The nanobody studied here covers a patch formed by two helices and a neighbouring strand and loops on an RNA recognition motif (RRM) domain of GBP2, a serine/arginine-type shuttling mRNA binding protein from Saccharomyces cerevisiae. The patch mixes acidic side chains with hydrophobic ones. All structures, and every gain, loss or tie described, are computed estimates, not measurements.

Target sequence: FEVFIINLPYSMNWQSLKDMFKECGHVLRADVELDFNGFSRGFGSVIYPTEDEMIRAIDTFNGMEVEGRVLEVREGRF

Starting nanobody: QVQLVETGGGLVQAGGSLRLSCAASGSTFNIVFYGWFRQAPGKEREFVATIFSLSGLTYYADSVKGRFTISRDNGKNMVYLQMHSLKPEDTAIYYCAARDLLLRRSGSIYHYWGQGTQVTVSS

Backbone model:
């Protein structure tokens, strides 16, 4: 079950993203989308093993302000 | 249910320091993160800092980054905001807030709020 994150702080790497989203469940994978120079594009994804963990993460983090940015957190494409 | 009580506010000269405390009581073991917010007169409440319960990760508003530090004492259920290099524009009521993992939001991400403590920075 994939969660998609928009408007990530450019300073946030995949490790920080994983650590943050572990608060809501078991994180199978966390990725931050990078440009060809290796800099963050401000997009990320997190994968949970269950739908309940995905829903909990969306409810917890959508609209949260992190380092001056308001995160958009939603279901990924299935 | 969780109660949050802020202390440590006061009057301080510009360039000075203060430490705010937030005492959390009740069923605190499901708290995902704590946050500090502030509201100056005639302005909307703004985010200051957050600390995550499990990871210990911290995040700050740009306006306070490098000057303020959020921390926890897990044994005391205390959350702190250490403020240095205070400016007149930091004058506000400061609120402690908390998110419960198991509750659904009903508007705000944060379920619990303190009554606030006044910080006044004189020039």
């Amino acid at each position: 079950f994939e969660v998609f994150i928009i408007n990530l702080p450019y300073s946030m790497n995949w490790q920080s993203l994983k650590d943050m989203f572990k608060e809501c469940g078991h994180v199978l994978r966390a990725d931050v989308e990078l440009d060809f120079n290796g800099f963050s594009r401000g997009f990320g994804s997190v994968i949970y093993p269950t739908e309940d963990e995905m829903i909990r993460a969306i409810d917890t983090f959508n609209g949260m302000e992190v380092e001056g940015r308001v995160l958009e957190v939603r279901e990924g494409r299935f | 249910q969780v109660q949050l009580v802020e202390t440590g506010g006061g009057l301080v000269q510009a360039g000075g320091s203060l430490r705010l405390s937030c005492a959390a009581s009740g069923s605190t073991f499901n708290i995902v993160f704590y946050g500090w917010f502030r509201q100056a007169p005639g302005k909307e409440r703004e985010f200051v800092a957050t600390i995550f319960s499990l990871s210990g990760l911290t995040y700050y508003a740009d306006s306070v980054k490098g000057r303020f530090t959020i921390s926890r004492d897990n044994g005391k259920n205390m959350v702190y905001l250490q403020m240095h290099s205070l400016k007149p524009e930091d004058t506000a009521i400061y609120y402690c807030a908390a998110r419960d993992l198991l509750l659904r939001r009903s508007g705000s991400i944060y379920h619990y709020w303190g009554q606030g403590t006044q910080v006044t920075v004189s020039s």

Residues are numbered sequentially along each chain, not by an antibody scheme. Replacements are always in the binder, and each design is compared with the parent sequence, the best one so far.

Are Phe52→Arg and Ser53→Phe predicted to bring about stronger binding than the parent sequence shows? No, predicted binding weakens, and no reliable pose emerges. In the parent, Phe52 of CDR2 rests against target Met20, Glu23, Phe61 and Met64, while Ser53 only grazes Glu23. A charge may suit that largely hydrophobic site poorly, or the new ring at 53 may crowd it.

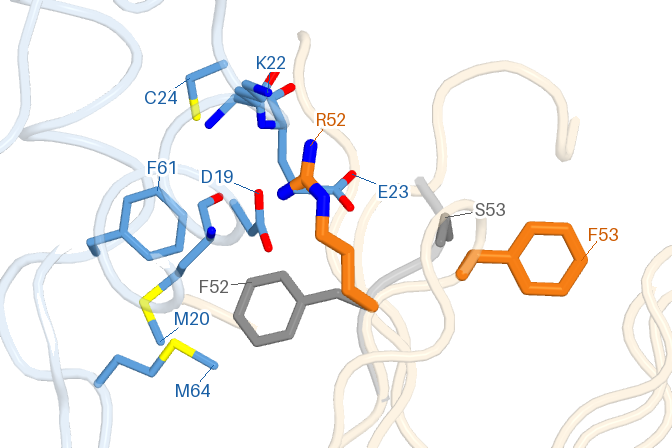
Phe52→Arg and Ser53→Phe, overlaid on the parent's pose near target Met20, Glu23, Phe61 and Met64, with old side chains gray, new ones orange and target residues blue. Each close-up shows one of several predicted models, with close polar atoms joined by dashes; the text follows the consensus of the predictions, so the two can differ.

Is the Phe52→His, Leu57→Asn design expected to bind more tightly? No, less tightly by prediction, with its placement uncertain. Leu57, also in CDR2, lies against target Ser16, Asp19 and Met20. Both replacements put polar groups beside Met20, which plausibly costs hydrophobic contact.

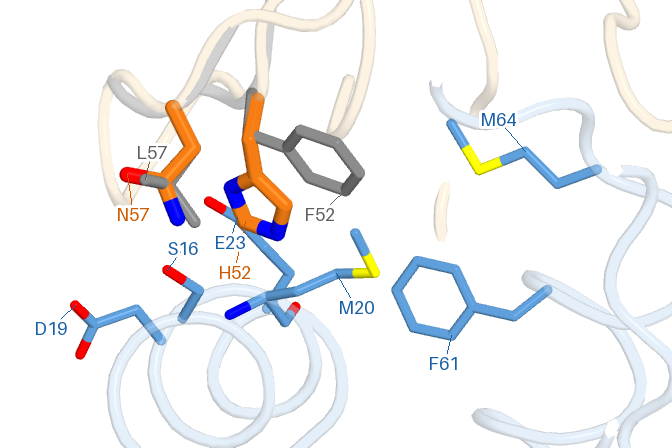
Phe52→His and Leu57→Asn, overlaid on the parent's pose near target Ser16, Asp19, Met20 and Phe61.

Do Leu101→Glu and Ile109→Val improve modelled binding? No, it declines, and the model cannot settle on a pose. In CDR3, Leu101 contacts target Cys24 and Arg56, and Ile109 meets Gly63 and Met64. Glutamate could in principle pair with Arg56, but may be unwelcome near the target's acids, while valine has less reach than isoleucine.

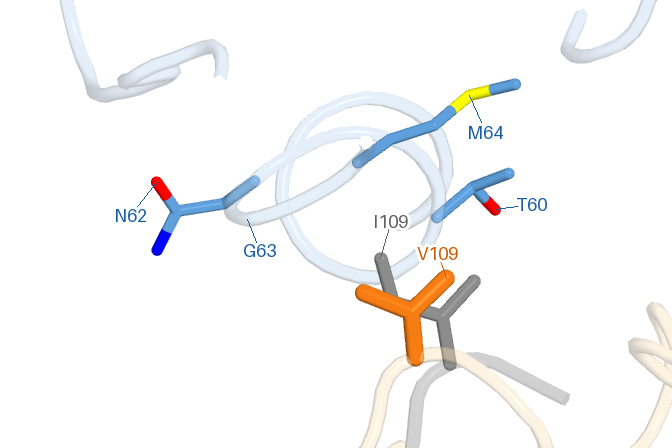
Ile109→Val beside target Gly63 and Met64.

Are Phe52→Leu and Leu102→Tyr likely to strengthen binding? Yes, the prediction improves, and this design becomes the parent sequence. Leu52 keeps target Met20 and Glu23 but gives up Phe61 and Met64, and binder Tyr59 picks up Met64. In CDR3, where Leu102 had no lasting contact, Tyr102 leans on target Arg56, a favorable partner for an aromatic ring. Either replacement could be responsible.

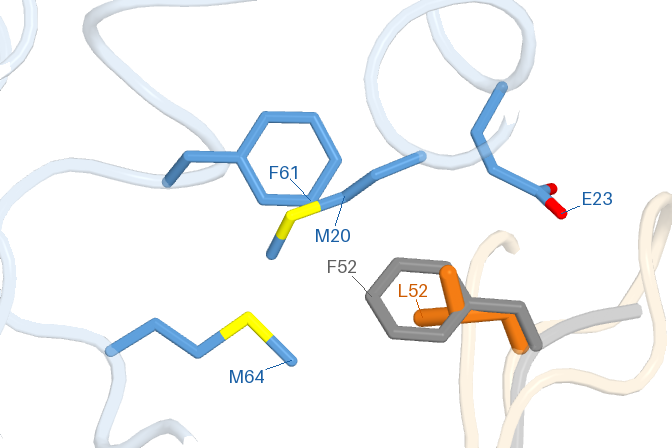
Phe52→Leu among target Met20, Glu23, Phe61 and Met64.

Do Ser53→Val and Arg104→Pro bring about stronger predicted binding? No, it roughly matches that of the parent, which is kept. Valine, like serine, only brushes target Glu23. Arg104 of CDR3 skims target Ile55 and Asp59, and proline skims just Asp59. Such marginal contacts probably leave little to lose.

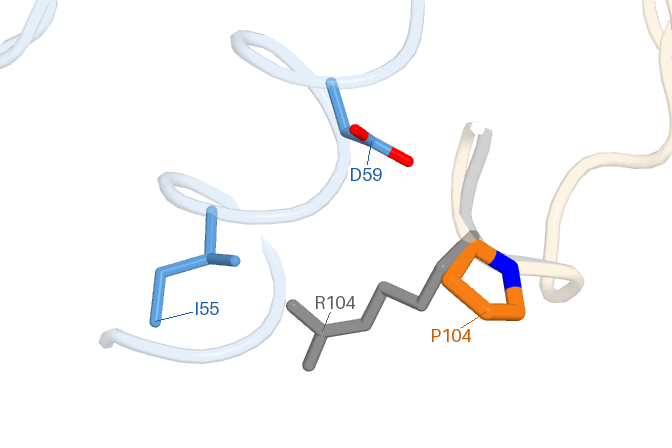
Arg104→Pro near target Ile55 and Asp59.

Is the Phe33→Met, Arg104→Pro design predicted to bind more tightly? Yes, far more tightly, and both replacements are carried forward. In CDR1, Met33 keeps the ring's contacts with target Thr60 and Met64 but not Phe61, while Pro104 again grazes Asp59. Binder Ser53 gains a backbone hydrogen bond to target Glu23. However, binder Tyr59 and Lys65 lose their contact and salt bridge, respectively, with target Glu67, and binder Arg99 loses its salt bridge to Asp59.

These contacts do not readily explain so large a gain. Flexible methionine may let the loops settle better, and the earlier tie with Pro104 points toward position 33, but neither replacement is tested alone.

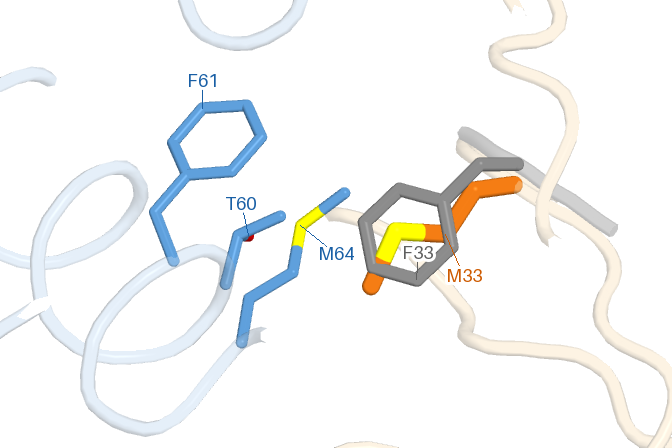
Phe33→Met beside target Thr60, Phe61 and Met64.

Does modelled binding improve with Tyr59→Gly and Leu101→Gln? No, it declines sharply, leaving no dependable pose. Glycine removes the CDR2 ring that covers target Met64 and Val66, and glutamine puts a polar group where leucine meets Cys24 and Arg56. Both changes probably sacrifice nonpolar packing.

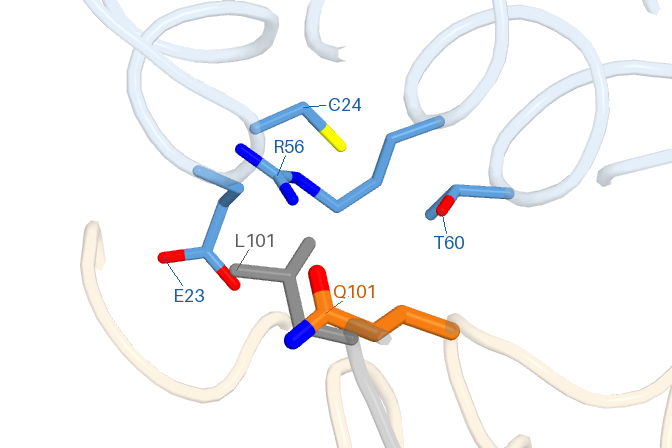
Leu101→Gln near target Glu23, Cys24, Arg56 and Thr60.

Are Leu52→His and Arg99→Asn likely to strengthen binding? No, they are predicted to weaken it greatly, and the binder's position becomes unclear. Arg99 of CDR3 lies along target Asp59 and Thr60 and hydrogen-bonds to Thr60, a reach asparagine probably lacks. Histidine also makes the contact with target Met20 more polar.

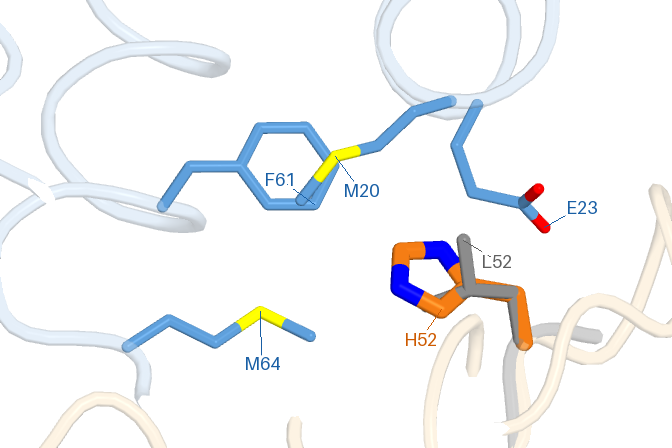
Leu52→His, overlaid on the parent's pose near target Met20, Glu23, Phe61 and Met64.

Do Leu52→Tyr and Leu101→Met bring about stronger computed binding? No, it is much weaker, without a trustworthy pose. Phenylalanine fits at 52 in the starting design, so a ring alone is an unlikely culprit. Tyrosine's hydroxyl may be hard to accommodate near target Met20, or methionine may fit against Cys24 and Arg56 less well than leucine.

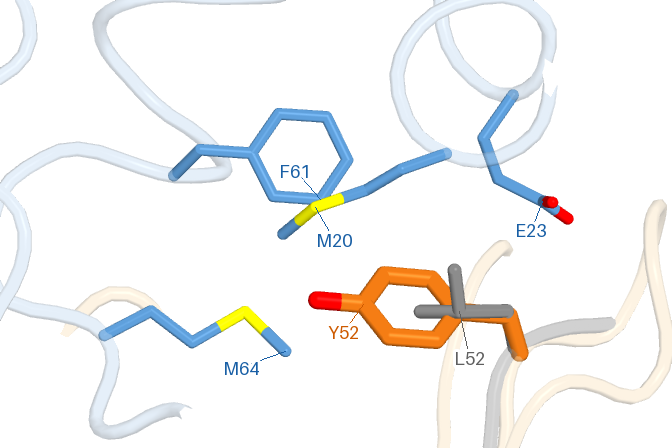
Leu52→Tyr, overlaid on the parent's pose near target Met20, Glu23, Phe61 and Met64.

Is the Ser53→Pro, Tyr102→Leu design expected to bind more tightly? No, about as tightly, so the parent stays. Proline trades the backbone hydrogen bond to target Glu23 for simple contact, and Leu102 scarcely reaches Arg56. Elsewhere, binder Leu52, Arg105 and Ile109 gain interactions while Val32, Met33 and Thr50 each lose one. The changes may cancel, and Tyr102 appears dispensable in this setting.

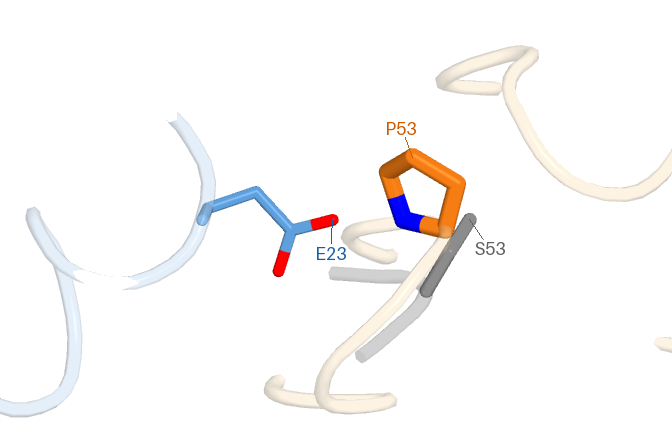
Ser53→Pro beside target Glu23.

Do Leu54→Pro and Tyr59→Leu improve predicted binding? No, it falls steeply, and no convincing pose is found. Leu54 of CDR2 touches target Glu23 and hydrogen-bonds to it through the backbone, which proline, lacking an amide hydrogen, may disrupt. Leucine at 59 stays hydrophobic but may cover target Met64 and Val66 less fully than a ring.

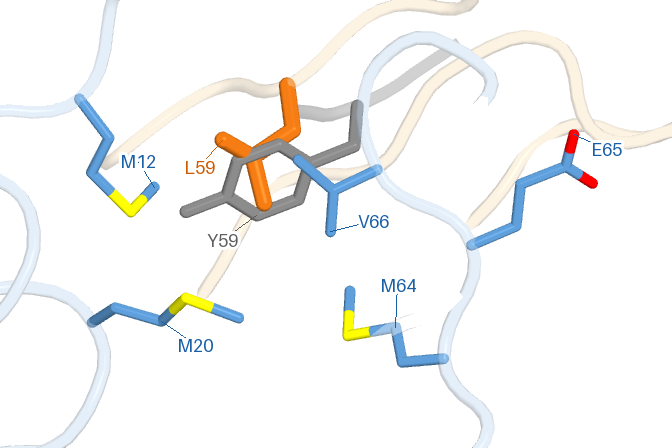
Tyr59→Leu near target Met20, Met64 and Val66.

Are Met33→Glu and Arg105→Met likely to strengthen binding? No, the model expects far weaker binding and cannot place the binder with confidence. Glutamate brings a charge to the spot where Met33 meets target Thr60 and Met64. Arg105 of CDR3 rests on target Asp59 and hydrogen-bonds to the backbone of Asp59 and Asn62, bonds a methionine side chain cannot supply.

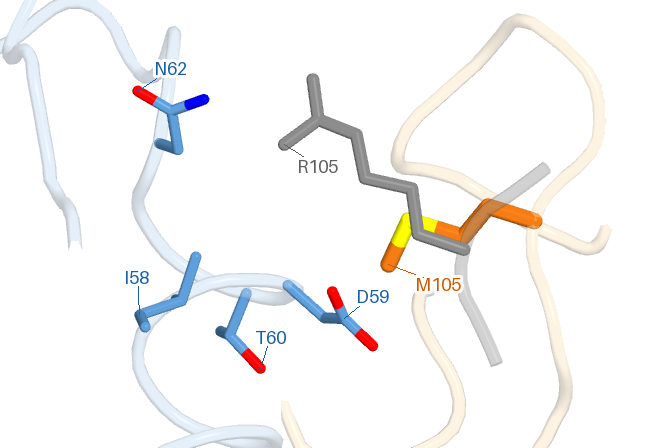
Arg105→Met, overlaid on the parent's pose near target Asp59, Thr60 and Asn62.

Do Arg99→Trp and Tyr102→Trp bring about stronger modelled binding? No, it weakens greatly, and the pose is unresolved. Two bulky rings may crowd the target helix bearing Arg56, Asp59 and Thr60. The design also gives up arginine's hydrogen bond to Thr60 and its positive charge near Asp59.

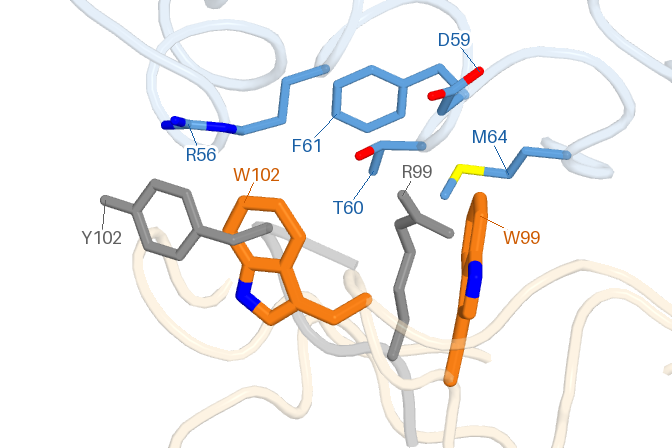
Arg99→Trp and Tyr102→Trp near target Arg56, Asp59 and Thr60.

Is the Val32→Pro, Leu52→Lys design predicted to bind more tightly? No, far less tightly, with no well-defined pose. Val32 of CDR1 and Leu52 both touch target Glu23. Lysine might seem a natural partner for that acid, but its charge would probably also lie against Met20, and proline may distort CDR1.

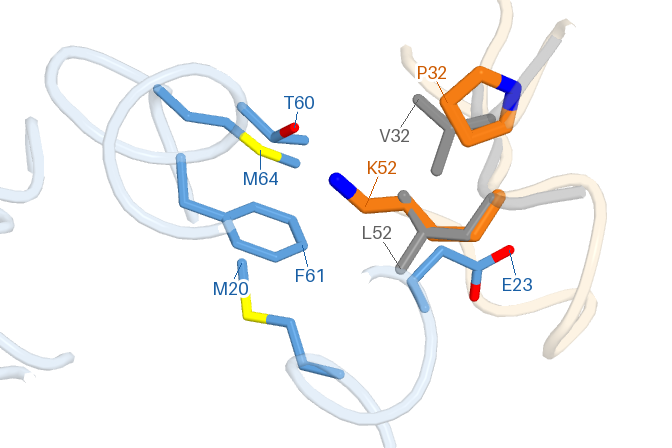
Val32→Pro and Leu52→Lys, overlaid on the parent's pose near target Met20, Glu23 and Phe61.

Does computed binding improve with Ser55→Glu and Tyr59→Glu? No, it drops heavily, and the arrangement is uncertain. Ser55 of CDR2 hydrogen-bonds to target Glu23 through both backbone and side chain, so an acid here is likely to be repelled. The other glutamate replaces the ring over target Met64 and Val66 with a charge.

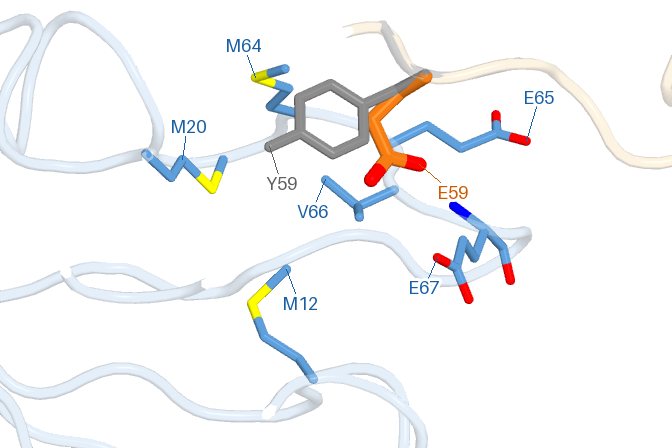
Tyr59→Glu, overlaid on the parent's pose near target Met64, Val66 and Glu67.

Are Leu52→Ile and Tyr59→Arg likely to strengthen binding? No, a large loss is predicted, and no credible pose appears. Arginine may be a poor cover for target Met64 and Val66. Isoleucine looks the milder change, but its branch near the backbone could alter the fit against Met20 and Glu23.

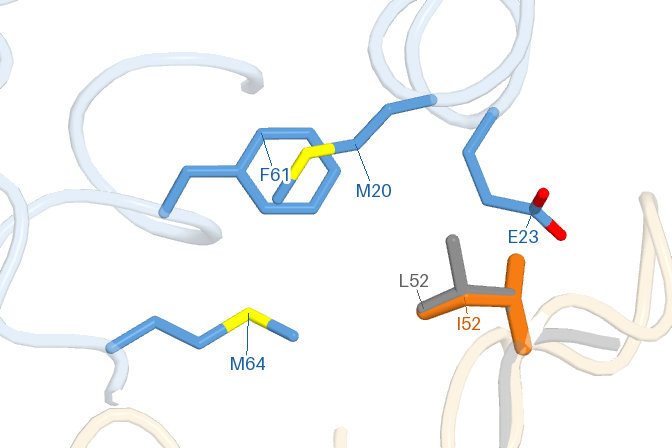
Leu52→Ile, overlaid on the parent's pose near target Met20, Glu23, Phe61 and Met64.

Do Phe29→Ser and Ser53→Val bring about stronger predicted binding? Yes, it strengthens, and both are kept. Position 29 in CDR1 has no persistent target contact before or after, and Val53 retains the backbone hydrogen bond to target Glu23. Binder Leu52 gains contact with target Phe61, so the benefit may come indirectly from loop shape, though the contacts leave its source unclear.

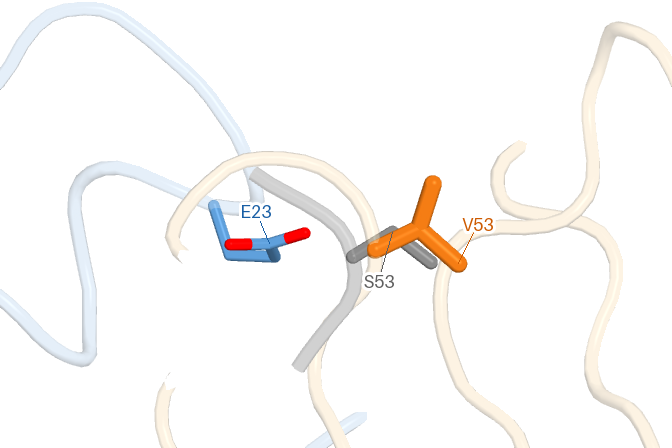
Ser53→Val beside target Glu23.

That design is the best overall. It carries Phe29→Ser, Phe33→Met, Phe52→Leu, Ser53→Val, Leu102→Tyr and Arg104→Pro, has a confidently modelled interface, and is predicted to bind far better than the starting nanobody.

Final nanobody: QVQLVETGGGLVQAGGSLRLSCAASGSTSNIVMYGWFRQAPGKEREFVATILVLSGLTYYADSVKGRFTISRDNGKNMVYLQMHSLKPEDTAIYYCAARDLYLPRSGSIYHYWGQGTQVTVSS

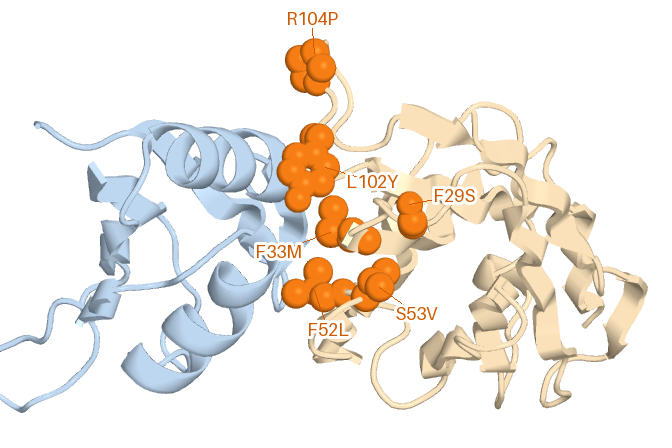
The final complex, with the target pale blue, the binder pale orange and side chains that differ from the start as orange spheres.

Because replacements come in pairs, preferences at single positions remain inferences. The predictions favor a binder that holds target Glu23 with backbone hydrogen bonds from positions 53 to 55, helped by the hydroxyl of Ser55. They favor hydrophobic cover for target Met20, Phe61, Met64 and Val66, supplied by binder Leu52, Tyr59 and Ile109. Along the helix bearing target Arg56, Asp59 and Thr60, they favor methionine at binder position 33, leucine at 101, and long, hydrogen-bonding arginines at 99 and 105. Binder positions 53, 102 and 104 accept more than one kind of side chain.

The predictions disfavor designs that put charged or polar groups at binder positions 33, 52, 57 or 101, an acid at 55, or proline at 32 or 54, as well as those that give up Tyr59, Arg99 or Arg105. Although this surface is acidic, they give no support to trading its hydrophobic contacts for extra positive charge.